# Antibody Fv design against 4a-hydroxytetrahydrobiopterin dehydratase

The target was 4a-hydroxytetrahydrobiopterin dehydratase from Bacteroidota.

Target sequence: MWSETNNKLERTFEFKDFKESIAFIQLVAFAAEKMDHHPEIYNLYNKVELKLCTHSAGDTITAKDKKLAAEIDVIYDGHFNNGK

Starting Fv, numbered sequentially along each chain: VH: QVQLLESGGKLVKPGGSLRLSCAASGFKIKKYLLIWIRQAPGKGLEWISYIYEGEGLIIYADSLMGRFTISRDNAKNSLYLQMNSLRTEDTAVYYCARAADQFSSSFGFNDAIAHWGQGTLVTVSS VL: DIVMTQSPLSLPVTPGEPASISCRSSQSLVDSNGYASLEWYLQKPGQSPQLLIYLVSNRFSGVPDRFSGSGSGTDFTLKISRVEAEDAGVYYCMQTFFKTSTFGGGTKVEIK

Computed backbone of the complex, before any changes:
Amino acid sequence: MWSETNNKLERTFEFKDFKESIAFIQLVAFAAEKMDHHPEIYNLYNKVELKLCTHSAGDTITAKDKKLAAEIDVIYDGHFNNGK
Amino acid sequence: QVQLLESGGKLVKPGGSLRLSCAASGFKIKKYLLIWIRQAPGKGLEWISYIYEGEGLIIYADSLMGRFTISRDNAKNSLYLQMNSLRTEDTAVYYCARAADQFSSSFGFNDAIAHWGQGTLVTVSS
Amino acid sequence: DIVMTQSPLSLPVTPGEPASISCRSSQSLVDSNGYASLEWYLQKPGQSPQLLIYLVSNRFSGVPDRFSGSGSGTDFTLKISRVEAEDAGVYYCMQTFFKTSTFGGGTKVEIK
């Protein structure tokens, strides 16, 4: 679940292994490029931490962040969160 | 046919609690942004909260001060608003709503409110 | 906190004449790609609100072409080229650009 911290939306995702975490990051990258709106991405082995904010609006949360978060959730549920 | 039907509005005393329900049909609520909006008698519209598709990112209006909780039950295709510590200024018609399908390019996403229920009246009075 | 200011508060109009409603935001609603998340709604007497315009200038499905929206930055306008009796009601602008969303205070259009 996304949380609000320091004017950003943040979520950490866990995967089976490094290969799956990288595949997830690549799918997120396609969504980000389509929206022309990009997250901060941190990856350590099977964990991916994403942070979203809008710099052009004064480093705050906007509709772009909310929509990208929702799209990222759809990616995770559709490809990596089987059985949920 | 997209439909939203609010229920549960009634007279309550200040300090009381009330849960509003919104039954959705014609779409899956997990797939769409859902919204609560209210309108005090003779006043304008006030946005209350969003619950987004997917994992359900939730955003509240600052004025609620944590007294209201939005939730959904995907299996029952229903949206809820739990209202606690009610005040007389919470007296309003409460609308359940859903965002439009996205019509713009990937750069122009929006949260426009295309489908509105008929509203349910909550009266907070001694 | 984003404040949305509408003017006029009340607008009496003769049928067949044009009408213009202003909405001003306290901060720019335009993103880096030039899109602004600004909507217009109409609430007819005794009815739920209905969406008229999204993303400043796009008419929602079924909205007559006499309605048009324009503007950028902080200043936005809804125009009705020829007001009809069914257009009576309260018009609201709404920003959906920031984390929290804000309606304007409303403009009541009355048919004389």

All structures and outcomes here came from structure prediction, and no binding was measured.

## Trial 1: VH Y52F/L57I

VH Y52F/L57I reduced predicted binding relative to the starting design. VH Tyr52 had hydrogen-bonded to and packed against target Lys66, while VH Leu57 lay against target Leu9 and Lys66. The variant could not be placed reliably, but losing the tyrosine hydroxyl was a plausible cause.

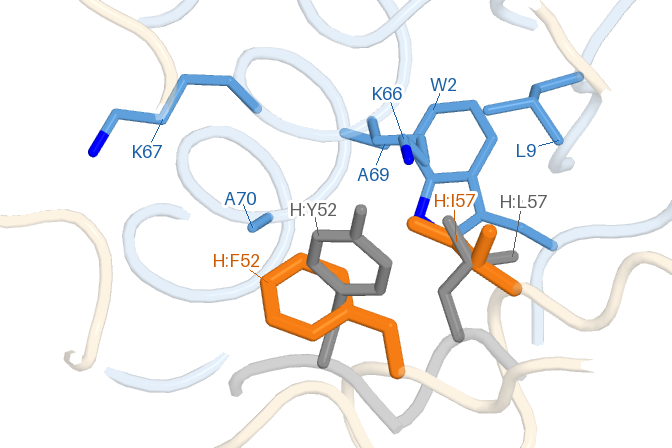
VH Y52F/L57I with target Leu9 and Lys66, showing old side chains in gray, new ones in orange and target residues in blue. Throughout, dashed lines are the polar contacts of just the one model drawn; the text counts only contacts that most of the models share.

## Trial 2: VH S106M and VL D31W/S32T

With VH S106M and VL D31W/S32T, the modelled interface deteriorated. VH Ser106 had hydrogen-bonded to the backbone of target Lys34, VL Asp31 had formed a salt bridge with target Lys64, and VL Ser32 was peripheral. No trustworthy pose emerged, although methionine and tryptophan were chemically ill suited to replacing those polar contacts.

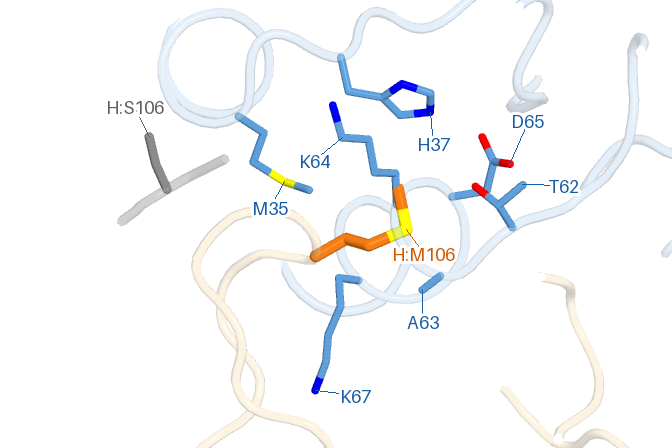
VH S106M, laid onto the earlier design's pose, with target Met35, Lys64 and Lys67.

## Trial 3: VH Y52I/F107L

Predicted binding was reduced by VH Y52I/F107L. Isoleucine could not supply the hydrogen bond from VH Tyr52 to target Lys66, and leucine offered less surface than VH Phe107 had presented to target Met35. With the docking uncertain, either loss could have mattered.

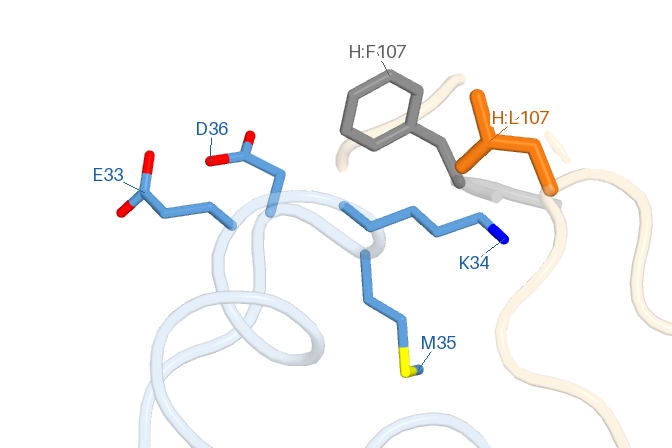
VH F107L with target Lys34 and Met35.

## Trial 4: VH G54R and VL D31S

VH G54R with VL D31S reduced predicted binding. VH Gly54 had only grazed target Asp73 and Asp77. Arginine might have complemented those acids, but serine gave up the salt bridge from VL Asp31 to target Lys64, and the model found no convincing arrangement.

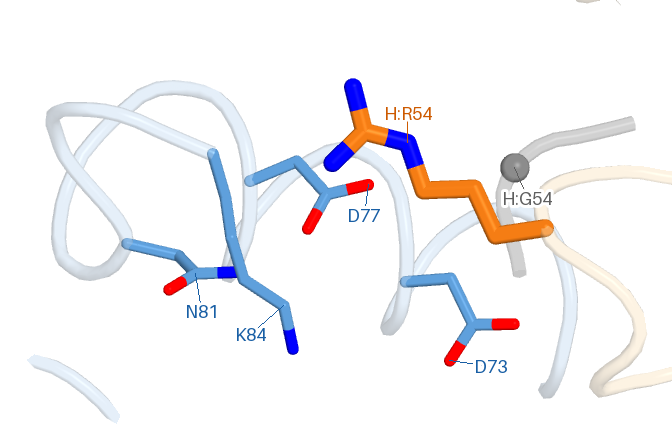
VH G54R, laid onto the earlier design's pose, with target Asp73 and Asp77.

## Trial 5: VH L57Y/S106Y

The modelled interface deteriorated with VH L57Y/S106Y. Large rings replaced the leucine packed against target Leu9 and Lys66 and the serine bonded to the backbone of target Lys34. Crowding was possible, but the pose was too uncertain to show it.

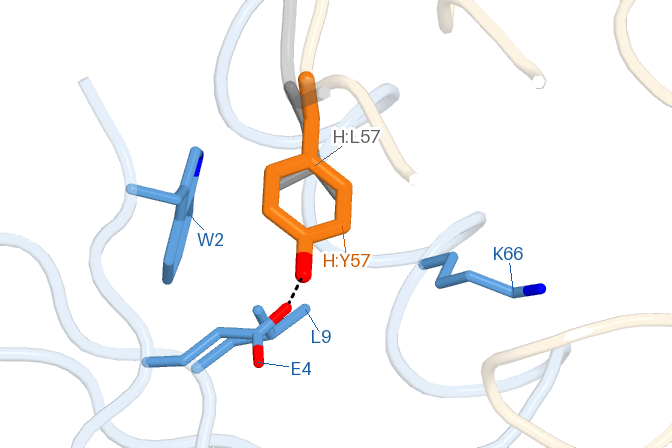
VH L57Y with target Trp2, Leu9 and Lys66.

## Trial 6: VH D111N and VL F97Y

Combining VH D111N and VL F97Y reduced predicted binding. VH Asp111 had formed salt bridges with target Lys66 and Lys67, and VL Phe97 had packed against target Ala57 and Thr62. No dependable complex was obtained; neutralizing an acid beside these lysines seemed the likelier liability.

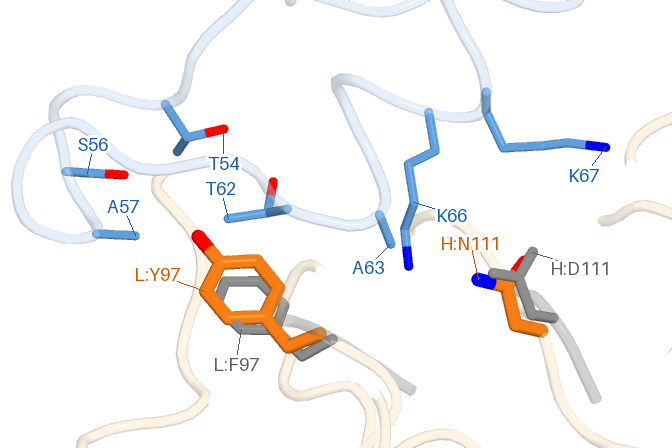
VH D111N and VL F97Y with target Ala57, Thr62, Lys66 and Lys67.

## Trial 7: VH K30Y and VL F98L

VH K30Y and VL F98L together reduced predicted binding. VH Lys30 had merely brushed target Asp77, whereas VL Phe98 had rested on target Thr60, its backbone bonded to target Lys66. Losing that ring may have loosened the packing, though the variant's placement was unresolved.

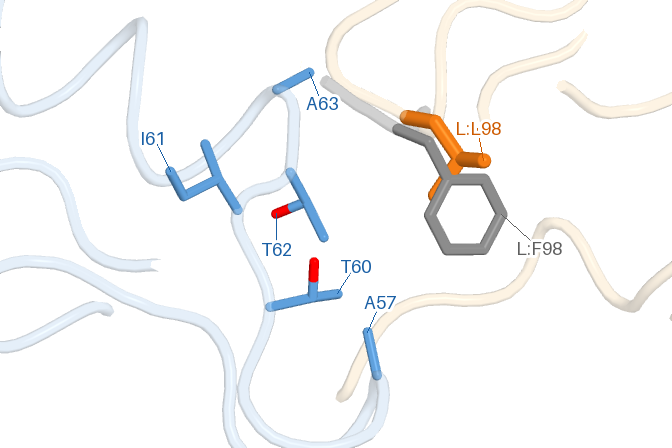
VL F98L with target Thr60, Ile61 and Thr62.

## Trial 8: VH Y52F/I59A

Under VH Y52F/I59A, the modelled interface deteriorated. Both original residues had touched target Lys66, so the mutations removed a hydrogen-bonding hydroxyl and trimmed the packing around the same lysine. The docking was again unreliable, and the starting design remained the running best.

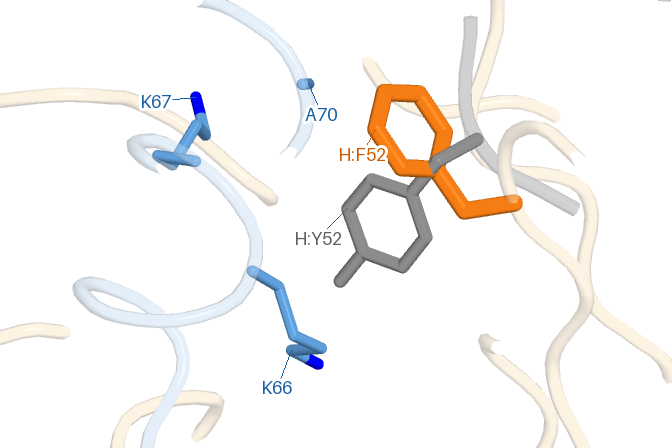
VH Y52F with target Lys66, Lys67 and Ala70.

## Trial 9: VH E55R and VL N33Q

VH E55R with VL N33Q greatly improved predicted binding and became the running best. VH Glu55 had packed against target Arg11 and Asp73, with its negative charge close to target Asp77. VH Arg55 instead packed against that Asp77 and hydrogen-bonded to it through its own backbone, so relief of charge repulsion probably contributed.

VL Gln33 reached target Ser56, where the asparagine had made only glancing contacts nearby. New hydrogen bonds joined the VH Gly56 backbone to target Asp73 and VL Asp31 to target Ser56, although VH Glu53 lost its salt bridge with target Lys67. Neither mutation was tested alone.

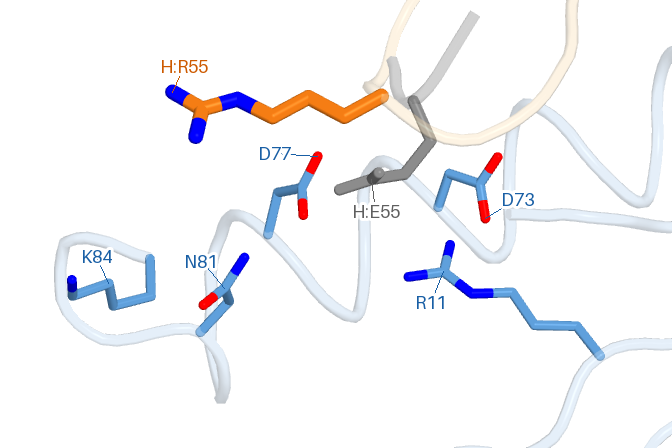
VH E55R with target Arg11, Asp73 and Asp77.

## Trial 10: VH L33Y/F109Y

VH L33Y/F109Y sharply reduced predicted binding relative to the new running best. Unlike the marginal leucine, VH Tyr33 packed against target Lys66, Lys67 and Ala70 and bonded to the Lys66 backbone. VH Tyr109 bonded to the backbone of target Met35 but lost the phenylalanine's packing on target Ala63 and Lys67. Meanwhile, VH Tyr52 left target Lys66 for Ala70 and Asp73. The added contacts apparently displaced more useful ones.

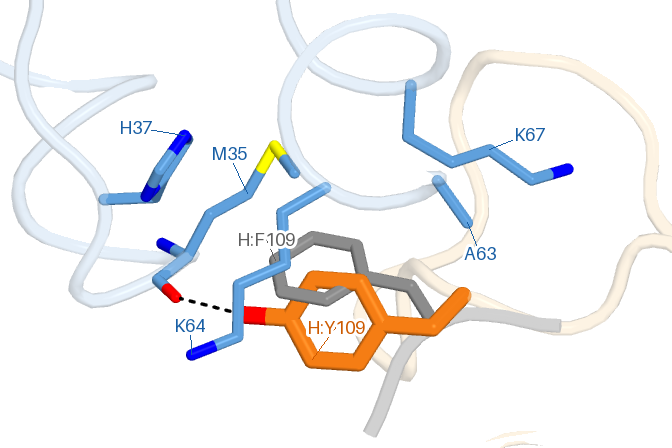
VH F109Y with target Met35, Ala63, Lys64 and Lys67.

## Trial 11: VH Y50L/Y52L/G54A

The modelled interface deteriorated severely with VH Y50L/Y52L/G54A. VH Tyr50 and Gly54 had only skimmed the target, but VH Tyr52 had hydrogen-bonded to target Lys66 and packed against it and Ala70. No credible pose remained, and the tyrosine's removal was the leading suspect.

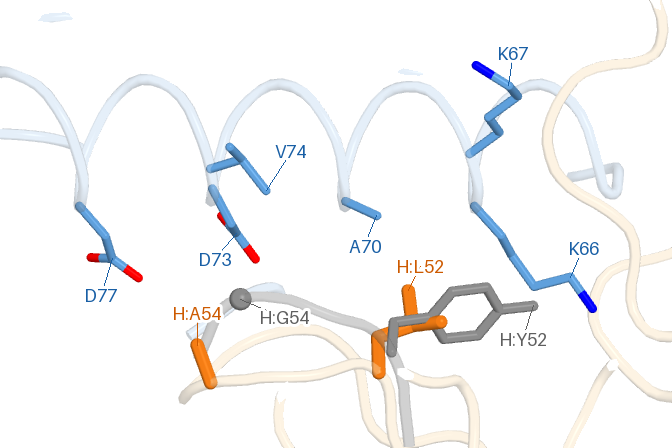
VH Y52L/G54A with target Lys66, Ala70 and Asp73.

## Trial 12: VL F98Y/K99L

Predicted binding was improved by VL F98Y/K99L, and both mutations were carried forward. VL Tyr98 preserved the packing on target Thr60 and the backbone bond to target Lys66. VL Leu99 gave up the lysine's salt bridge with target Glu4 and a backbone bond with target Ile61, but still packed against both and added packing on target Lys66. A neutral, greasy side chain may have suited that lysine better than another positive charge.

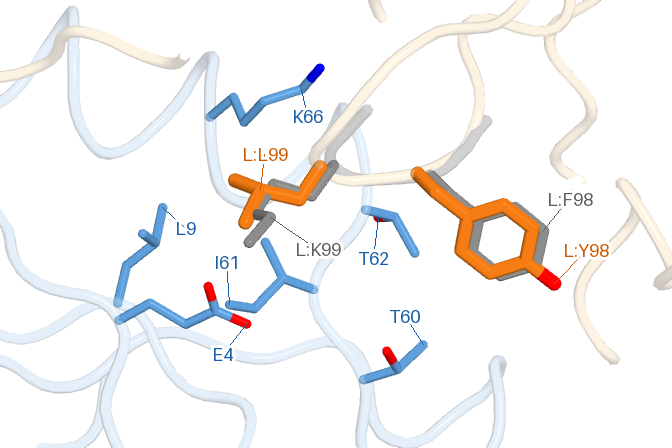
VL F98Y/K99L with target Glu4, Thr60, Ile61 and Lys66.

## Trial 13: VL S32Y/F97W

VL S32Y/F97W reduced predicted binding. VL Tyr32 packed against target Ser56 but lacked the serine's hydrogen bonds to its backbone. VL Trp97 traded packing on target Ala57 for Ala63 and Lys64. The VH Tyr52 bond to target Lys66 and a salt bridge from VH Arg55 to target Asp77 also disappeared, suggesting that the bulkier residues had shifted the Fv.

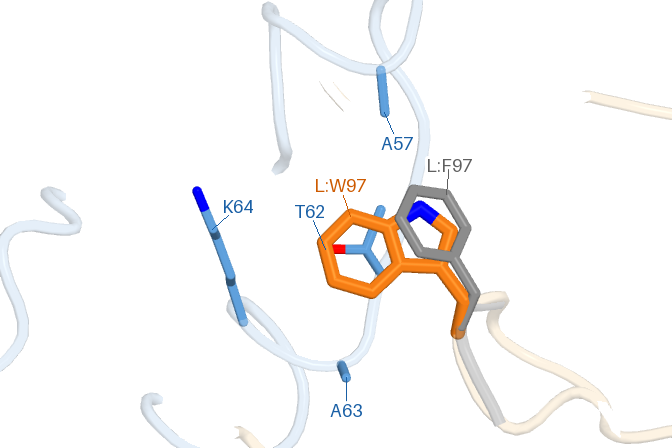
VL F97W with target Ala57, Thr62, Ala63 and Lys64.

## Trial 14: VH F109S and VL D31A/S32D

VH F109S with VL D31A/S32D greatly reduced predicted binding. VH Ser109 still touched target Lys67 but no longer covered target Met35. VL Ala31 lost the aspartate's contacts with target Ala57 and Lys64 and its hydrogen bond to target Ser56, while VL Gln33 let go of target Ser56 and Lys64. VL Asp32 took over the salt bridge to target Lys64, evidently without compensating.

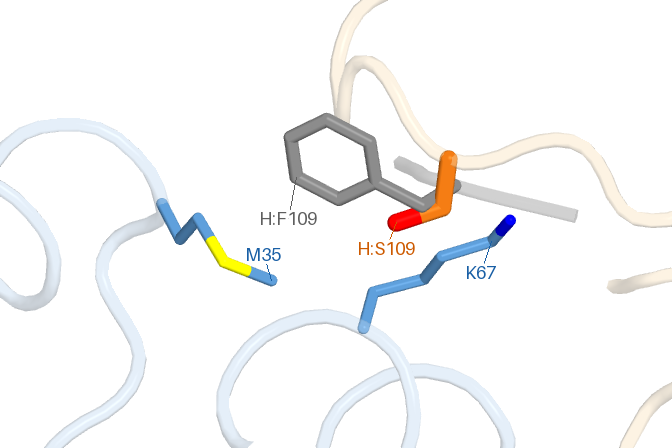
VH F109S with target Met35 and Lys67.

## Trial 15: VH E53P/N110S and VL T100R

The modelled interface improved with VH E53P/N110S and VL T100R, which became the running best. Where the threonine had made no lasting contact, VL Arg100 formed a salt bridge with target Glu4, and VL Leu99 regained the backbone bond with target Ile61. VH Pro53 remained peripheral, like the glutamate, but removed a negative charge near target Asp73. These changes plausibly outweighed the loss of the VH Asn110 backbone bond and the VH Asp111 salt bridge, both to target Lys67.

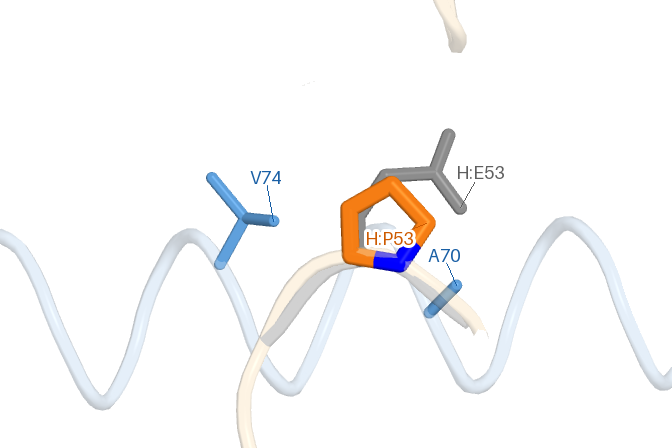
VH E53P with target Ala70 and Val74.

## Trial 16: VH G56I/I59Q/S106W

Predicted binding was strongly reduced by VH G56I/I59Q/S106W. VH Ile56 packed against target Met1, Trp2, Arg11 and Asp73, but lost the glycine's backbone bonds to Trp2 and Asp73, perhaps because a branched side chain prevented close approach. VH Gln59 lacked the isoleucine's packing on target Lys66, and VH Tyr52 lost its bond to that lysine. VH Trp106 reached target Met35, which the serine had not, but this was apparently insufficient.

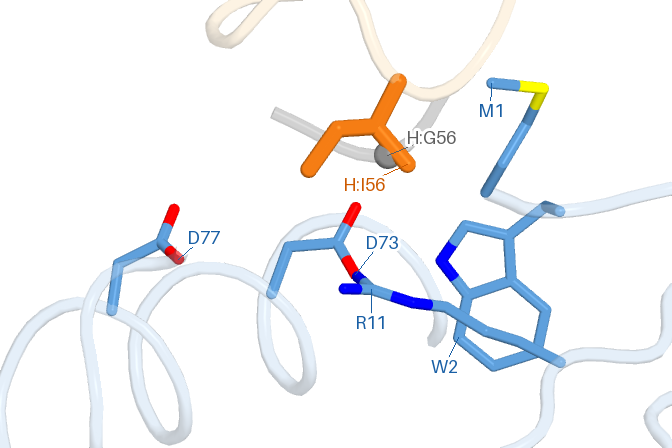
VH G56I with target Met1, Trp2, Arg11 and Asp73.

## Trial 17: VH D101Q and VL S37F

With VH D101Q and VL S37F, the modelled interface deteriorated. Neither original residue had consistently touched the target, nor did VH Gln101. VL Phe37 packed against target Ala63, but VH Tyr52 and Asp111 lost their polar contacts with target Lys66, and VH Phe109 left target Lys67. The new ring may have nudged the Fv out of register.

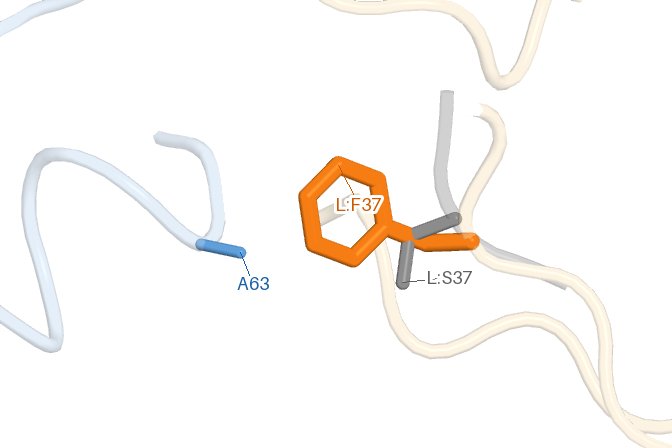
VL S37F with target Ala63.

## The final design

The best design overall came from trial 15 and carried VH E53P/E55R/N110S and VL N33Q/F98Y/K99L/T100R. Its interface was confidently modelled, and predicted binding was greatly improved over the start.

Final Fv: VH: QVQLLESGGKLVKPGGSLRLSCAASGFKIKKYLLIWIRQAPGKGLEWISYIYPGRGLIIYADSLMGRFTISRDNAKNSLYLQMNSLRTEDTAVYYCARAADQFSSSFGFSDAIAHWGQGTLVTVSS VL: DIVMTQSPLSLPVTPGEPASISCRSSQSLVDSQGYASLEWYLQKPGQSPQLLIYLVSNRFSGVPDRFSGSGSGTDFTLKISRVEAEDAGVYYCMQTFYLRSTFGGGTKVEIK

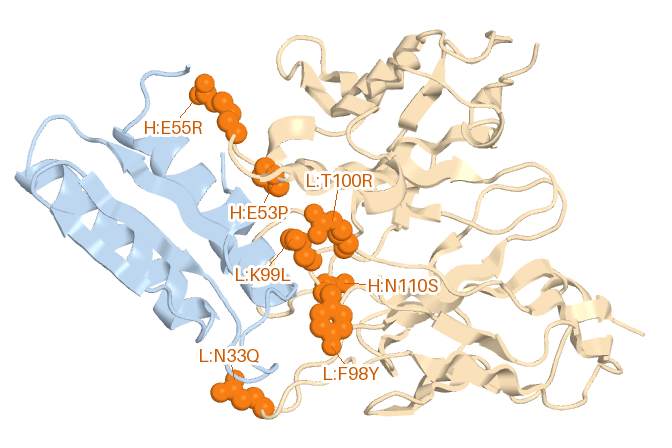
The final complex, with the target in pale blue, the binder in pale orange and side chains that differ from the start as orange spheres.

## What this target wants from a binder

Since mutations always came in groups, individual preferences remained inferences. Above all, the predictions favored enclosing target Lys66, with tyrosine at VH 52 for a hydrogen bond, aspartate at VH 111 for a salt bridge, and aliphatic residues at VH 57, VH 59 and VL 99 for packing.

Around that center, they favored complementary charges: arginine at VH 55 for target Asp77, arginine at VL 100 for target Glu4, and aspartate at VL 31 for target Lys64. Phenylalanine at VH 109 suited target Met35 and Lys67, while aromatic rings at VL 97 and 98 covered target Ala57, Thr60 and Thr62. Glycine at VH 56 and serine at VL 32 allowed close hydrogen bonding to target Trp2, Asp73 and Ser56, the last also contacted by VL Gln33.

The predictions disfavored an acid facing target Asp77, replacement of VH Tyr52 or VL Asp31, and added bulk that bought new contacts at the expense of those around target Lys66.